# Reading an antibody interface on a Sphingomonas S4 domain protein

The target is an RNA-binding S4 domain-containing protein from an unclassified Sphingomonas, and the sequence may cover just one domain. Its binding site spans helix, strand and loop, and the binder is an antibody Fv.

Target: MRLDRYLHCIRLVKSRTLAQALIEGGHVRVDRKRVAKTSEDVRVGSIIALPLHGQVRVIEVLVLPLRRGPPAEARTCYAERIEPPQNANVSQQRLAD

Starting design: VH: QVQLVQSGAEVKKPGSSVKVSCKASGGIFKLFLISWVRQAPGQGLEWMGWIIPLHGATNYAQKFQGRVIITADESSNTAYMELNSLKSEDTAVYYCAKTAISSSSSSSEEDYLYFDIWGQGTMVTVSS VL: DIVLTQTPLSLPVSLGDQASISCRSSQSQYYGGIYYFIHWYLQKPGQSPKLLIYKDSNRASGVPDRFSGSGSGTDFTLKISRVEAEDLGVYFCSQAGGRPRYTFGAGTKLELK

Predicted complex (target, then binder):
Amino acid sequence: MRLDRYLHCIRLVKSRTLAQALIEGGHVRVDRKRVAKTSEDVRVGSIIALPLHGQVRVIEVLVLPLRRGPPAEARTCYAERIEPPQNANVSQQRLAD
Amino acid sequence: QVQLVQSGAEVKKPGSSVKVSCKASGGIFKLFLISWVRQAPGQGLEWMGWIIPLHGATNYAQKFQGRVIITADESSNTAYMELNSLKSEDTAVYYCAKTAISSSSSSSEEDYLYFDIWGQGTMVTVSS
Amino acid sequence: DIVLTQTPLSLPVSLGDQASISCRSSQSQYYGGIYYFIHWYLQKPGQSPKLLIYKDSNRASGVPDRFSGSGSGTDFTLKISRVEAEDLGVYFCSQAGGRPRYTFGAGTKLELK
Repeated sequence: MRLDRYLHCIRLVKSRTLAQALIEGGHVRVDRKRVAKTSEDVRVGSIIALPLHGQVRVIEVLVLPLRRGPPAEARTCYAERIEPPQNANVSQQRLAD
Repeated sequence: QVQLVQSGAEVKKPGSSVKVSCKASGGIFKLFLISWVRQAPGQGLEWMGWIIPLHGATNYAQKFQGRVIITADESSNTAYMELNSLKSEDTAVYYCAKTAISSSSSSSEEDYLYFDIWGQGTMVTVSS
Repeated sequence: DIVLTQTPLSLPVSLGDQASISCRSSQSQYYGGIYYFIHWYLQKPGQSPKLLIYKDSNRASGVPDRFSGSGSGTDFTLKISRVEAEDLGVYFCSQAGGRPRYTFGAGTKLELK
């Protein structure tokens, strides 16, 4: 599934255009690799790190949805992961990789 | 208050199949993540797989891939675990369990890390 | 696959003793830049497991303060400051997010001498 479509369908980003801009900004990672291609393939089990609202969020893909559904349904498609407790250095290391 | 109630004990012959049910009450069943975990007599716990009822999406432990089928029926708030080609080493208590999830989509709380609600268990005995 | 090794497998105690149970992970808690928590469950005789400690050190609702969890990296400990009769049973550590998705230790049986 395309990364831009996935981020929109799970309601992390309001529109597909905004998802594309976020990805092209160069601060999104999939499985520890920096990605800029908005069509980057996302699979169940992929780990996505992205900057949202001034924070780095790390999610694991659980379900590839067919459509952008209501918030409660979208929430079941991914699992939130916590940044390491030694904040910027470890988070920066993951994002830099 | 969420509760999980399982079907009764079963005795099965080698080579047959078993289907254990897990009925949820309280909460919104279709949004749960329901896992199946087994415990052989005097042994530890072993995760078998999960289902998210809303999507019908399943994930199986590699050991059980091809033998286990986990399903859900939203109309009855019931999850099922079917184990095929039974062997004597499949004799165990089978539990369903619900994971804890964040109540907010913007939360920094981690999801699906631990089992907060367990069923009472279902003994499955496989013997000739 | 991730393996959780619990020691001891059997822990005989007298009531009022301090008890300590170890859980060692074959994988660092910081795997792939993600923090993987350890959780603890208590299974009393004839019962299903119940959550005791989550996210390394947090007590579940209704769990007395005589229970504490600690550790980091690969080494984790559950301590009971003063064992009571209701504490008897099998203790399991658990970790999520590895392969398999959920891993349990083999268990530690807390029993009377």

Numbering is sequential along each chain. Binder residues are marked heavy or light, and unmarked residues belong to the target. Initially, the heavy chain meets the helix around A72 and T76, the light chain reaches I47, E60 and P84, and both touch R81 and I82.

Every structure and effect here comes from computational prediction rather than measurement. Each step is compared with the working design, the best so far, and substitutions carry forward only where stated.

## Step 1: heavy E110->T

Heavy E110, in CDR-H3, packs against R81 and I82 and hydrogen-bonds to the I82 backbone. Is heavy E110->T deleterious to binding?

Prediction: No, it is advantageous, and it carries forward. Threonine loses the hydrogen bond but extends the packing to E80, while light R101 no longer sits near the like-charged R81. An uncharged side chain may suit a position beside acidic E80.

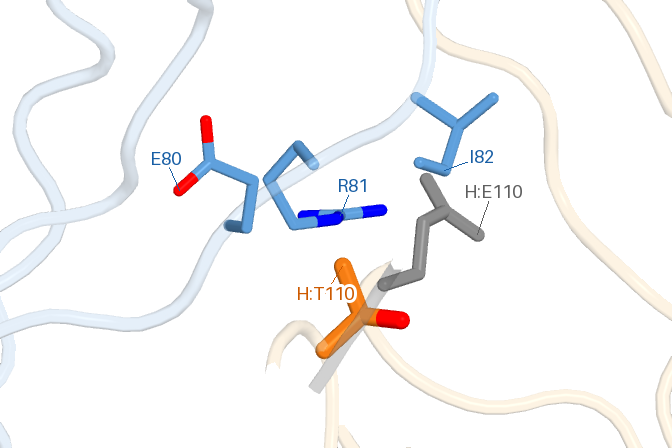
Heavy E110->T beside E80, R81 and I82, with the old side chain gray, the new one orange and target residues blue. The close-ups each come from a single predicted structure, whose polar contacts are dashed; the text goes by what most predictions agree on, which may be fewer bonds.

## Step 2: heavy L31->V

Heavy L31, in CDR-H1, rests on A72, E73 and T76. Is heavy L31->V better, worse or a tie?

Prediction: Much worse. Valine keeps A72 and T76 but loses E73, and the salt bridge from heavy K30 to E73 disappears. Small gains elsewhere do not compensate, suggesting that leucine's reach matters on this helix.

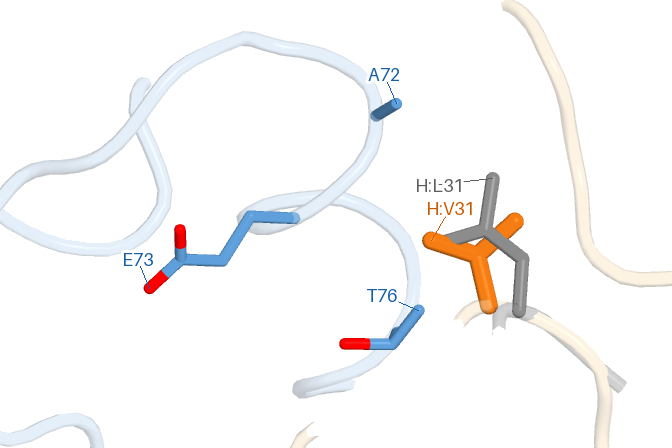
Heavy L31->V with A72, E73 and T76.

## Step 3: heavy T110->V and light Y36->L

Heavy T110 packs along E80, R81 and I82, while light Y36, in CDR-L1, grazes R81. What outcome is expected from heavy T110->V with light Y36->L?

Prediction: Likely comparable binding, so the working design stands. In a shifted pose, heavy V110 pairs backbones with E80, heavy E109 packs against E80, and light L36 has no lasting contact. Gains and losses may cancel.

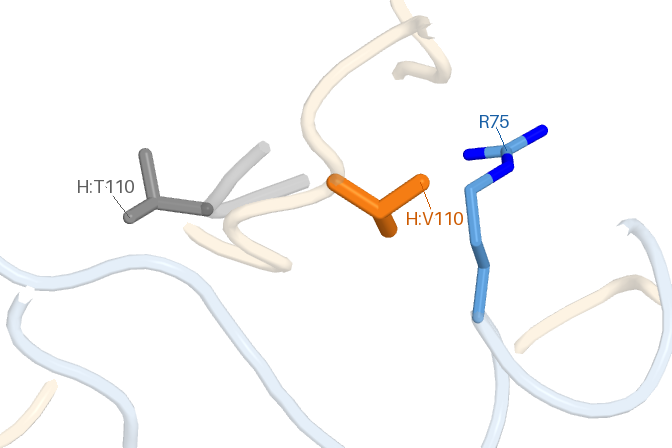
Heavy T110->V near R75, with the old binder laid onto the new pose.

## Step 4: light I34->D

Light I34, in CDR-L1, lies against R81. How would binding shift with light I34->D?

Prediction: It would likely weaken. The pose moves and light Y35 meets E83, but the aspartate only brushes R81 and forms no salt bridge. Nonpolar packing against this arginine seems more useful than an opposite charge.

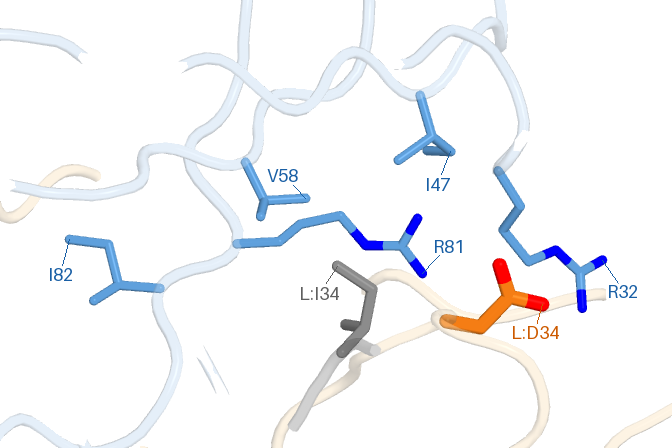
Light I34->D among R32, I47, V58, R81 and I82.

## Step 5: light Y36->F

Light Y36 makes only glancing contact with R81. Is light Y36->F worth pursuing?

Prediction: Yes, it should bind better, and it joins the working design. Phenylalanine touches R81 just as faintly, but the light Y35 backbone now hydrogen-bonds to R81 and heavy S108 meets R57. Removing the hydroxyl may help indirectly, by letting the loop settle.

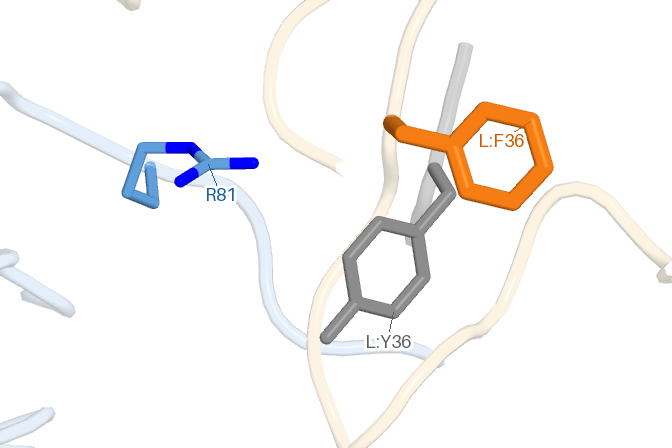
Light Y36->F beside R81.

## Step 6: light F37->K

Light F37 packs against I82. Does light F37->K strengthen binding?

Prediction: No, binding gets far weaker. Lysine finds no stable partner, the pose changes, and heavy T110 also leaves I82. A flexible, charged side chain is probably a poor replacement for a ring covering this hydrophobic residue.

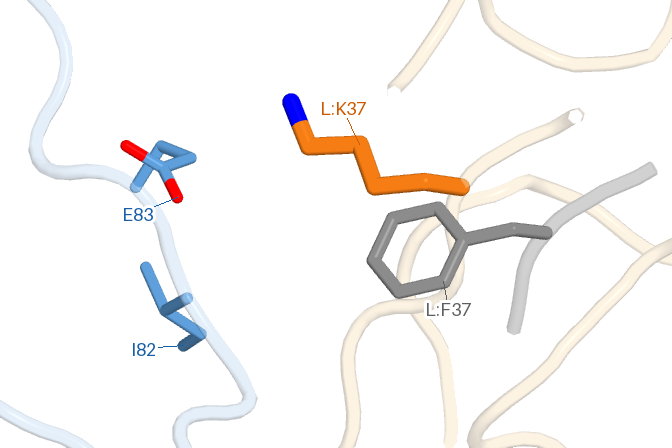
Light F37->K with I82 and E83.

## Step 7: light R99->Q and light R101->K

In CDR-L3, light R99 has no consistent target contact, and light R101 forms a salt bridge with E60. Is light R99->Q with light R101->K deleterious?

Prediction: No, the pair is neutral and is not kept. Glutamine stays unengaged, while lysine preserves the bridge, though close to positive R81. The retained charge may explain the tie, even as the pose shifts and heavy S104 and S108 lose R75 and R57, respectively.

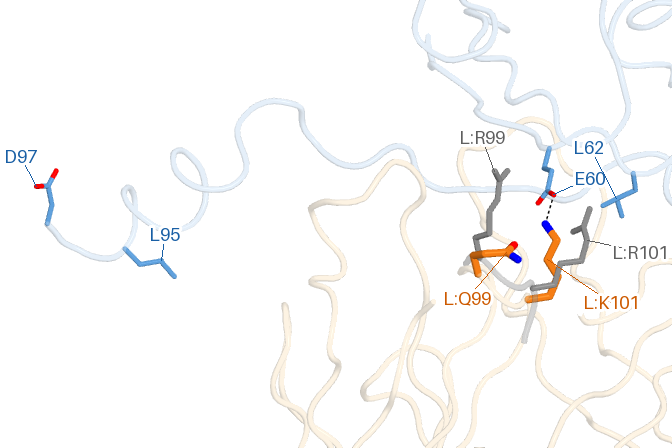
Light R99->Q and R101->K with E60, L62, L95 and D97.

## Step 8: light S28->Q

Light S28, in CDR-L1, just reaches V90. Is light S28->Q better, worse or a tie?

Prediction: Much worse. Glutamine makes no lasting contact, and the pose shifts. Heavy S104 and S108 lose their partners, but that also happens in the tie at step 7, so the contacts leave this large drop unexplained.

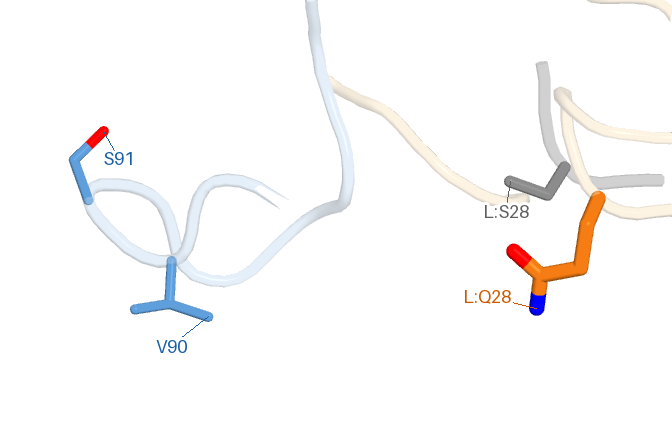
Light S28->Q near V90 and S91.

## Step 9: heavy I52->Y and heavy S104->W

Heavy I52, in CDR-H2, packs against L62, and the backbone of heavy S104, in CDR-H3, hydrogen-bonds to R75. What outcome is expected from heavy I52->Y with heavy S104->W?

Prediction: Likely severely impaired binding. Tyrosine trades L62 for T76, which heavy L31 loses, and tryptophan holds nothing. The tyrosine may crowd the leucine, but neither substitution can be blamed alone.

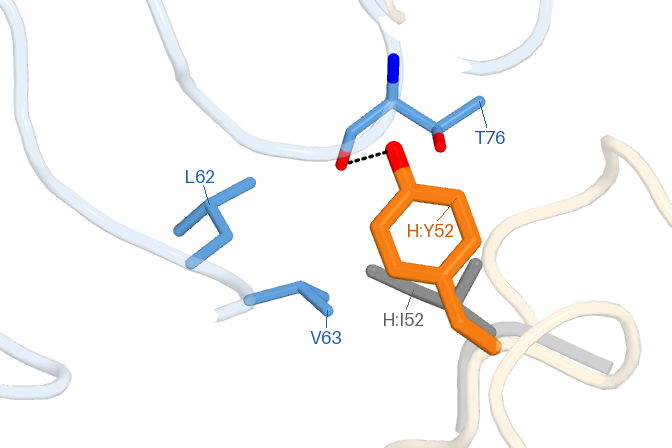
Heavy I52->Y with L62, V63 and T76.

## Step 10: light G32->P

Light G32, in CDR-L1, has no settled target contact. How would binding shift with light G32->P?

Prediction: It would likely weaken. Proline and light Y31 both reach the target's R32, but the pose moves and heavy T110 loses I82. Proline restricts the backbone, which may force a less favorable loop shape.

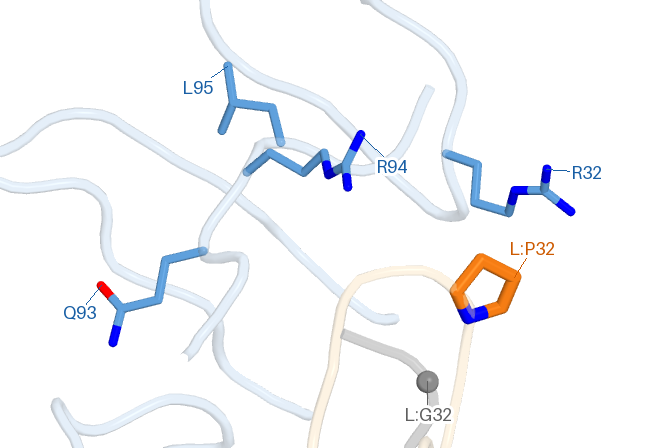
Light G32->P with R32, Q93, R94 and L95.

## Step 11: heavy L31->G

Heavy L31 covers A72, E73 and T76. Is heavy L31->G worth pursuing?

Prediction: No, it should bind worse. Glycine leaves the helix, and heavy K30 loses its bridge to E73. Heavy H55 picks up E73, perhaps softening the loss of the side chain.

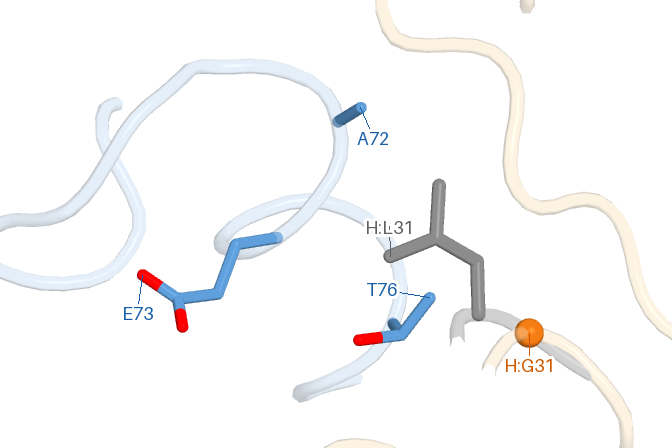
Heavy L31->G beside A72, E73 and T76.

## Step 12: heavy L31->W

The same leucine still spans A72, E73 and T76. Does heavy L31->W strengthen binding?

Prediction: No, binding gets weaker. Tryptophan touches only A72, and the heavy K30 bridge breaks again. With smaller and larger replacements both losing E73, shape seems to matter more than bulk.

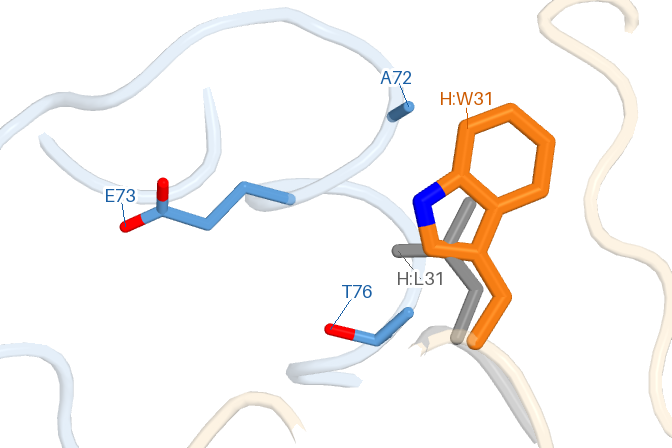
Heavy L31->W against A72, E73 and T76.

## Step 13: light G33->D and light Y35->S

Light G33 skims E83 and P84. Light Y35 packs against I82, and its backbone hydrogen-bonds to R81 and I82. Is light G33->D with light Y35->S deleterious?

Prediction: Yes, it is deleterious. Aspartate gains a salt bridge with R32 in an altered pose, but serine keeps only the bond to R81, and heavy T110 also loses I82. Uncovering I82 may outweigh the new bridge, though the substitutions are not separated.

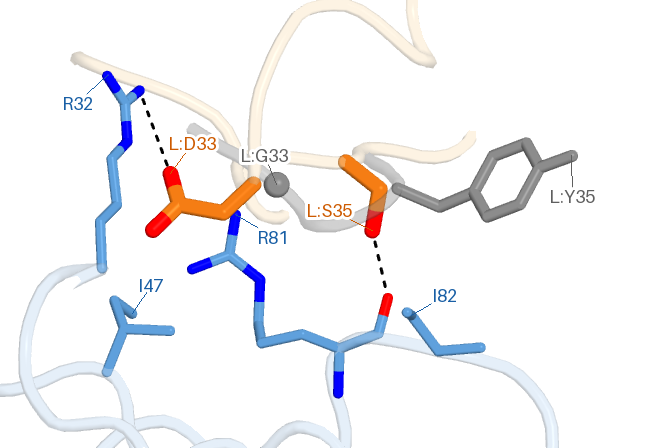
Light G33->D and Y35->S with R32, I47, R81 and I82, the old binder laid onto the new pose.

## Step 14: light I34->L and light G98->Y

Light I34 now packs against I47 and R81, while light G98, in CDR-L3, grazes R81. Is light I34->L with light G98->Y better, worse or a tie?

Prediction: Better, and both carry forward. Leucine keeps the same partners, and tyrosine adds packing on I47 and E60. The pose shifts, and the backbones of heavy T110 and D111 hydrogen-bond to E80 and R81, respectively, while heavy S104 and S108 disengage. Fuller coverage of I47 plausibly helps, but the credit belongs to the pair.

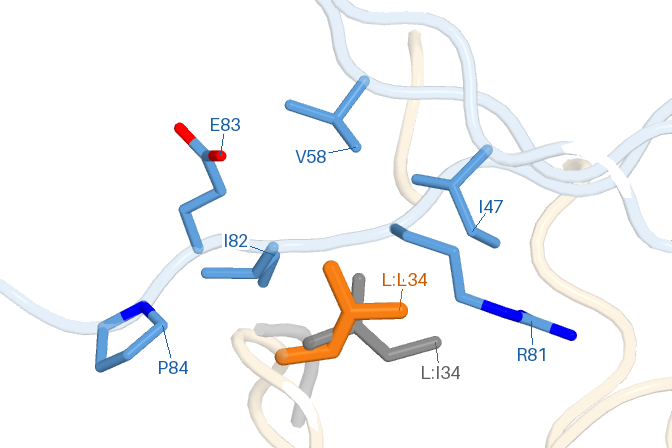
Light I34->L with I47, V58, R81 and I82.

## Step 15: heavy L31->W and light Y31->T

Heavy L31 sits on A72, E73 and T76, and light Y31 packs against L95. What outcome is expected from heavy L31->W with light Y31->T?

Prediction: Likely greatly impaired binding. Tryptophan misses E73, threonine lets go of L95, and the salt bridges from heavy K30 to E73 and light R99 to D97 vanish. Tryptophan alone costs less in step 12, hinting that threonine adds harm, although the working design has since changed.

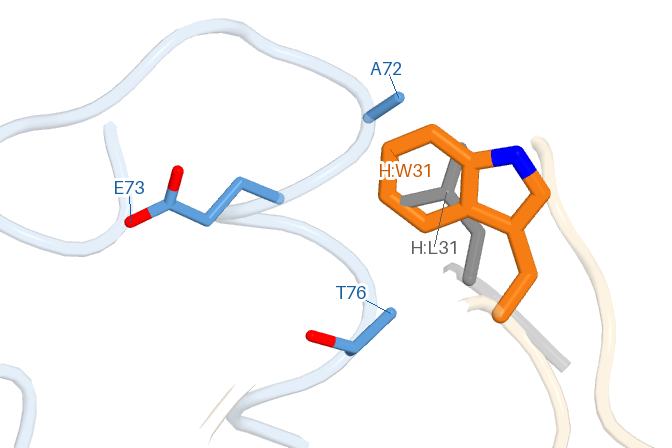
Heavy L31->W with A72, E73 and T76.

## Step 16: heavy I52->L

Heavy I52 now only brushes T76. How would binding shift with heavy I52->L?

Prediction: It would likely weaken. Leucine lightly touches L62, V63 and T76. Heavy D111 gains a salt bridge with R75, but heavy T110 loses its bond to E80, light Y98 leaves E60, and light R99 loses its bridge to D97. Isoleucine may support the neighboring loops indirectly.

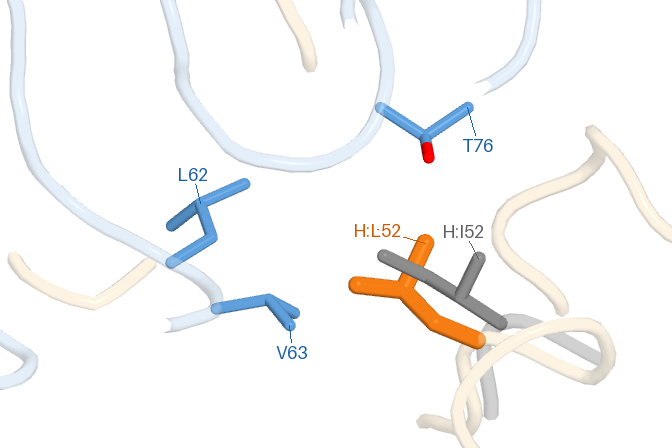
Heavy I52->L near L62, V63 and T76.

## Step 17: light R99->K

Light R99 now packs against D97 and forms a salt bridge with it, while its backbone hydrogen-bonds to E60. Is light R99->K worth pursuing?

Prediction: No, it should bind worse. Lysine loses these contacts, and the shifted pose takes light Y30 off P85 and light Y31 off L95, although light R101 bridges to E60. Arginine's longer, broader tip probably matters once D97 is engaged, which is not yet so in step 7.

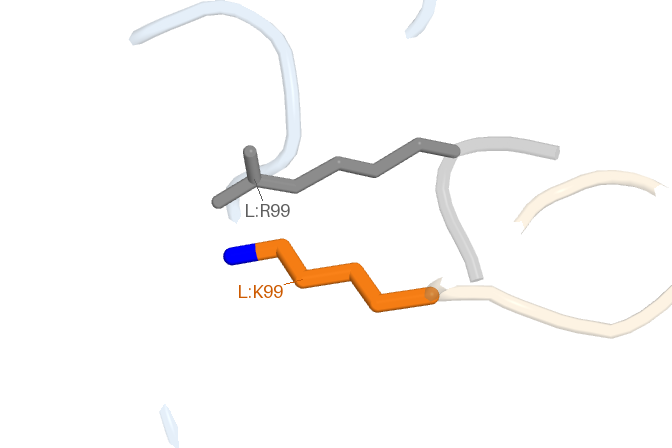
Light R99->K, with the old binder laid onto the new pose and no target residue close enough to draw.

## Step 18: light G33->P

Light G33 lies faintly against R32, I82, E83, P84 and S91. Does light G33->P strengthen binding?

Prediction: No, binding gets weaker. Proline packs against R32, but light Y30 loses P84, light Y31 loses L95, and light G32 loses its backbone bond to Q93. This turn probably needs glycine's small size and backbone freedom.

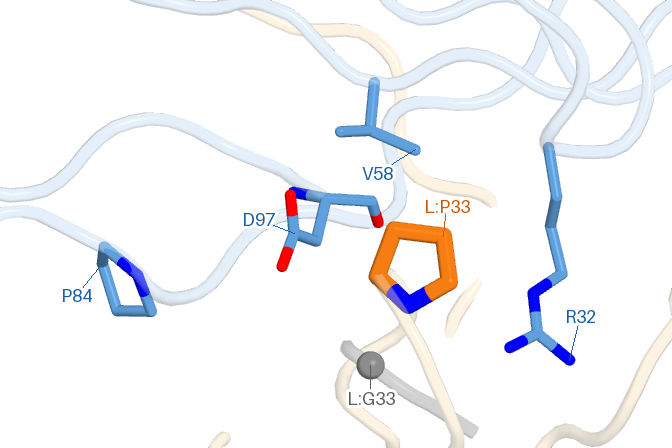
Light G33->P with R32, V58, P84 and D97.

## The resulting design

The best design comes from step 14 and combines heavy E110->T with light Y36->F, I34->L and G98->Y. It is predicted to bind far better than the start, with a confidently modelled interface.

Final design: VH: QVQLVQSGAEVKKPGSSVKVSCKASGGIFKLFLISWVRQAPGQGLEWMGWIIPLHGATNYAQKFQGRVIITADESSNTAYMELNSLKSEDTAVYYCAKTAISSSSSSSETDYLYFDIWGQGTMVTVSS VL: DIVLTQTPLSLPVSLGDQASISCRSSQSQYYGGLYFFIHWYLQKPGQSPKLLIYKDSNRASGVPDRFSGSGSGTDFTLKISRVEAEDLGVYFCSQAGYRPRYTFGAGTKLELK

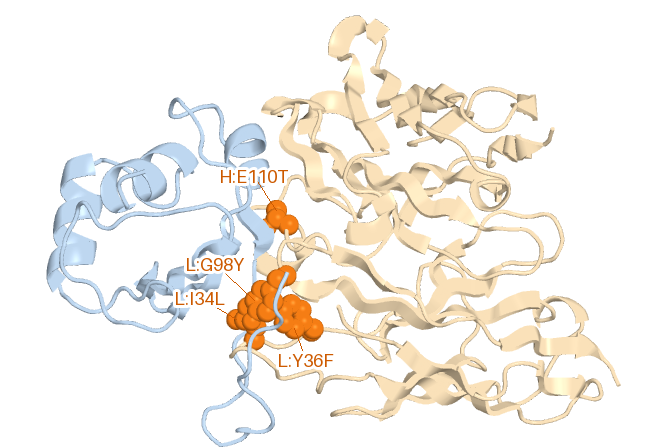
The whole final complex, with the target pale blue, the binder pale orange and side chains that differ from the start as orange spheres.

## What this target wants

On the helix, the predictions favor leucine at heavy 31 across A72, E73 and T76, with heavy K30 bridging to E73. Along E80 to I82, they favor uncharged threonine at heavy 110, backbone hydrogen bonds from both chains, and aromatic rings at light 35 and 37 over I82. Phenylalanine at light 36 and isoleucine at heavy 52 seem to help indirectly.

Around I47, the favored pair is leucine at light 34 and tyrosine at light 98. Toward the target's C-terminus, light Y30 and Y31 cover P84, P85 and L95, and arginine at light 99 reaches D97.

The predictions argue against resizing heavy L31, putting aspartate at light 34 or lysine at light 37 or 99, replacing light S28 with glutamine, and stiffening light G32 or G33 with proline. New contacts with R32 appear only in designs that fare worse, so they seem a poor trade for the existing packing.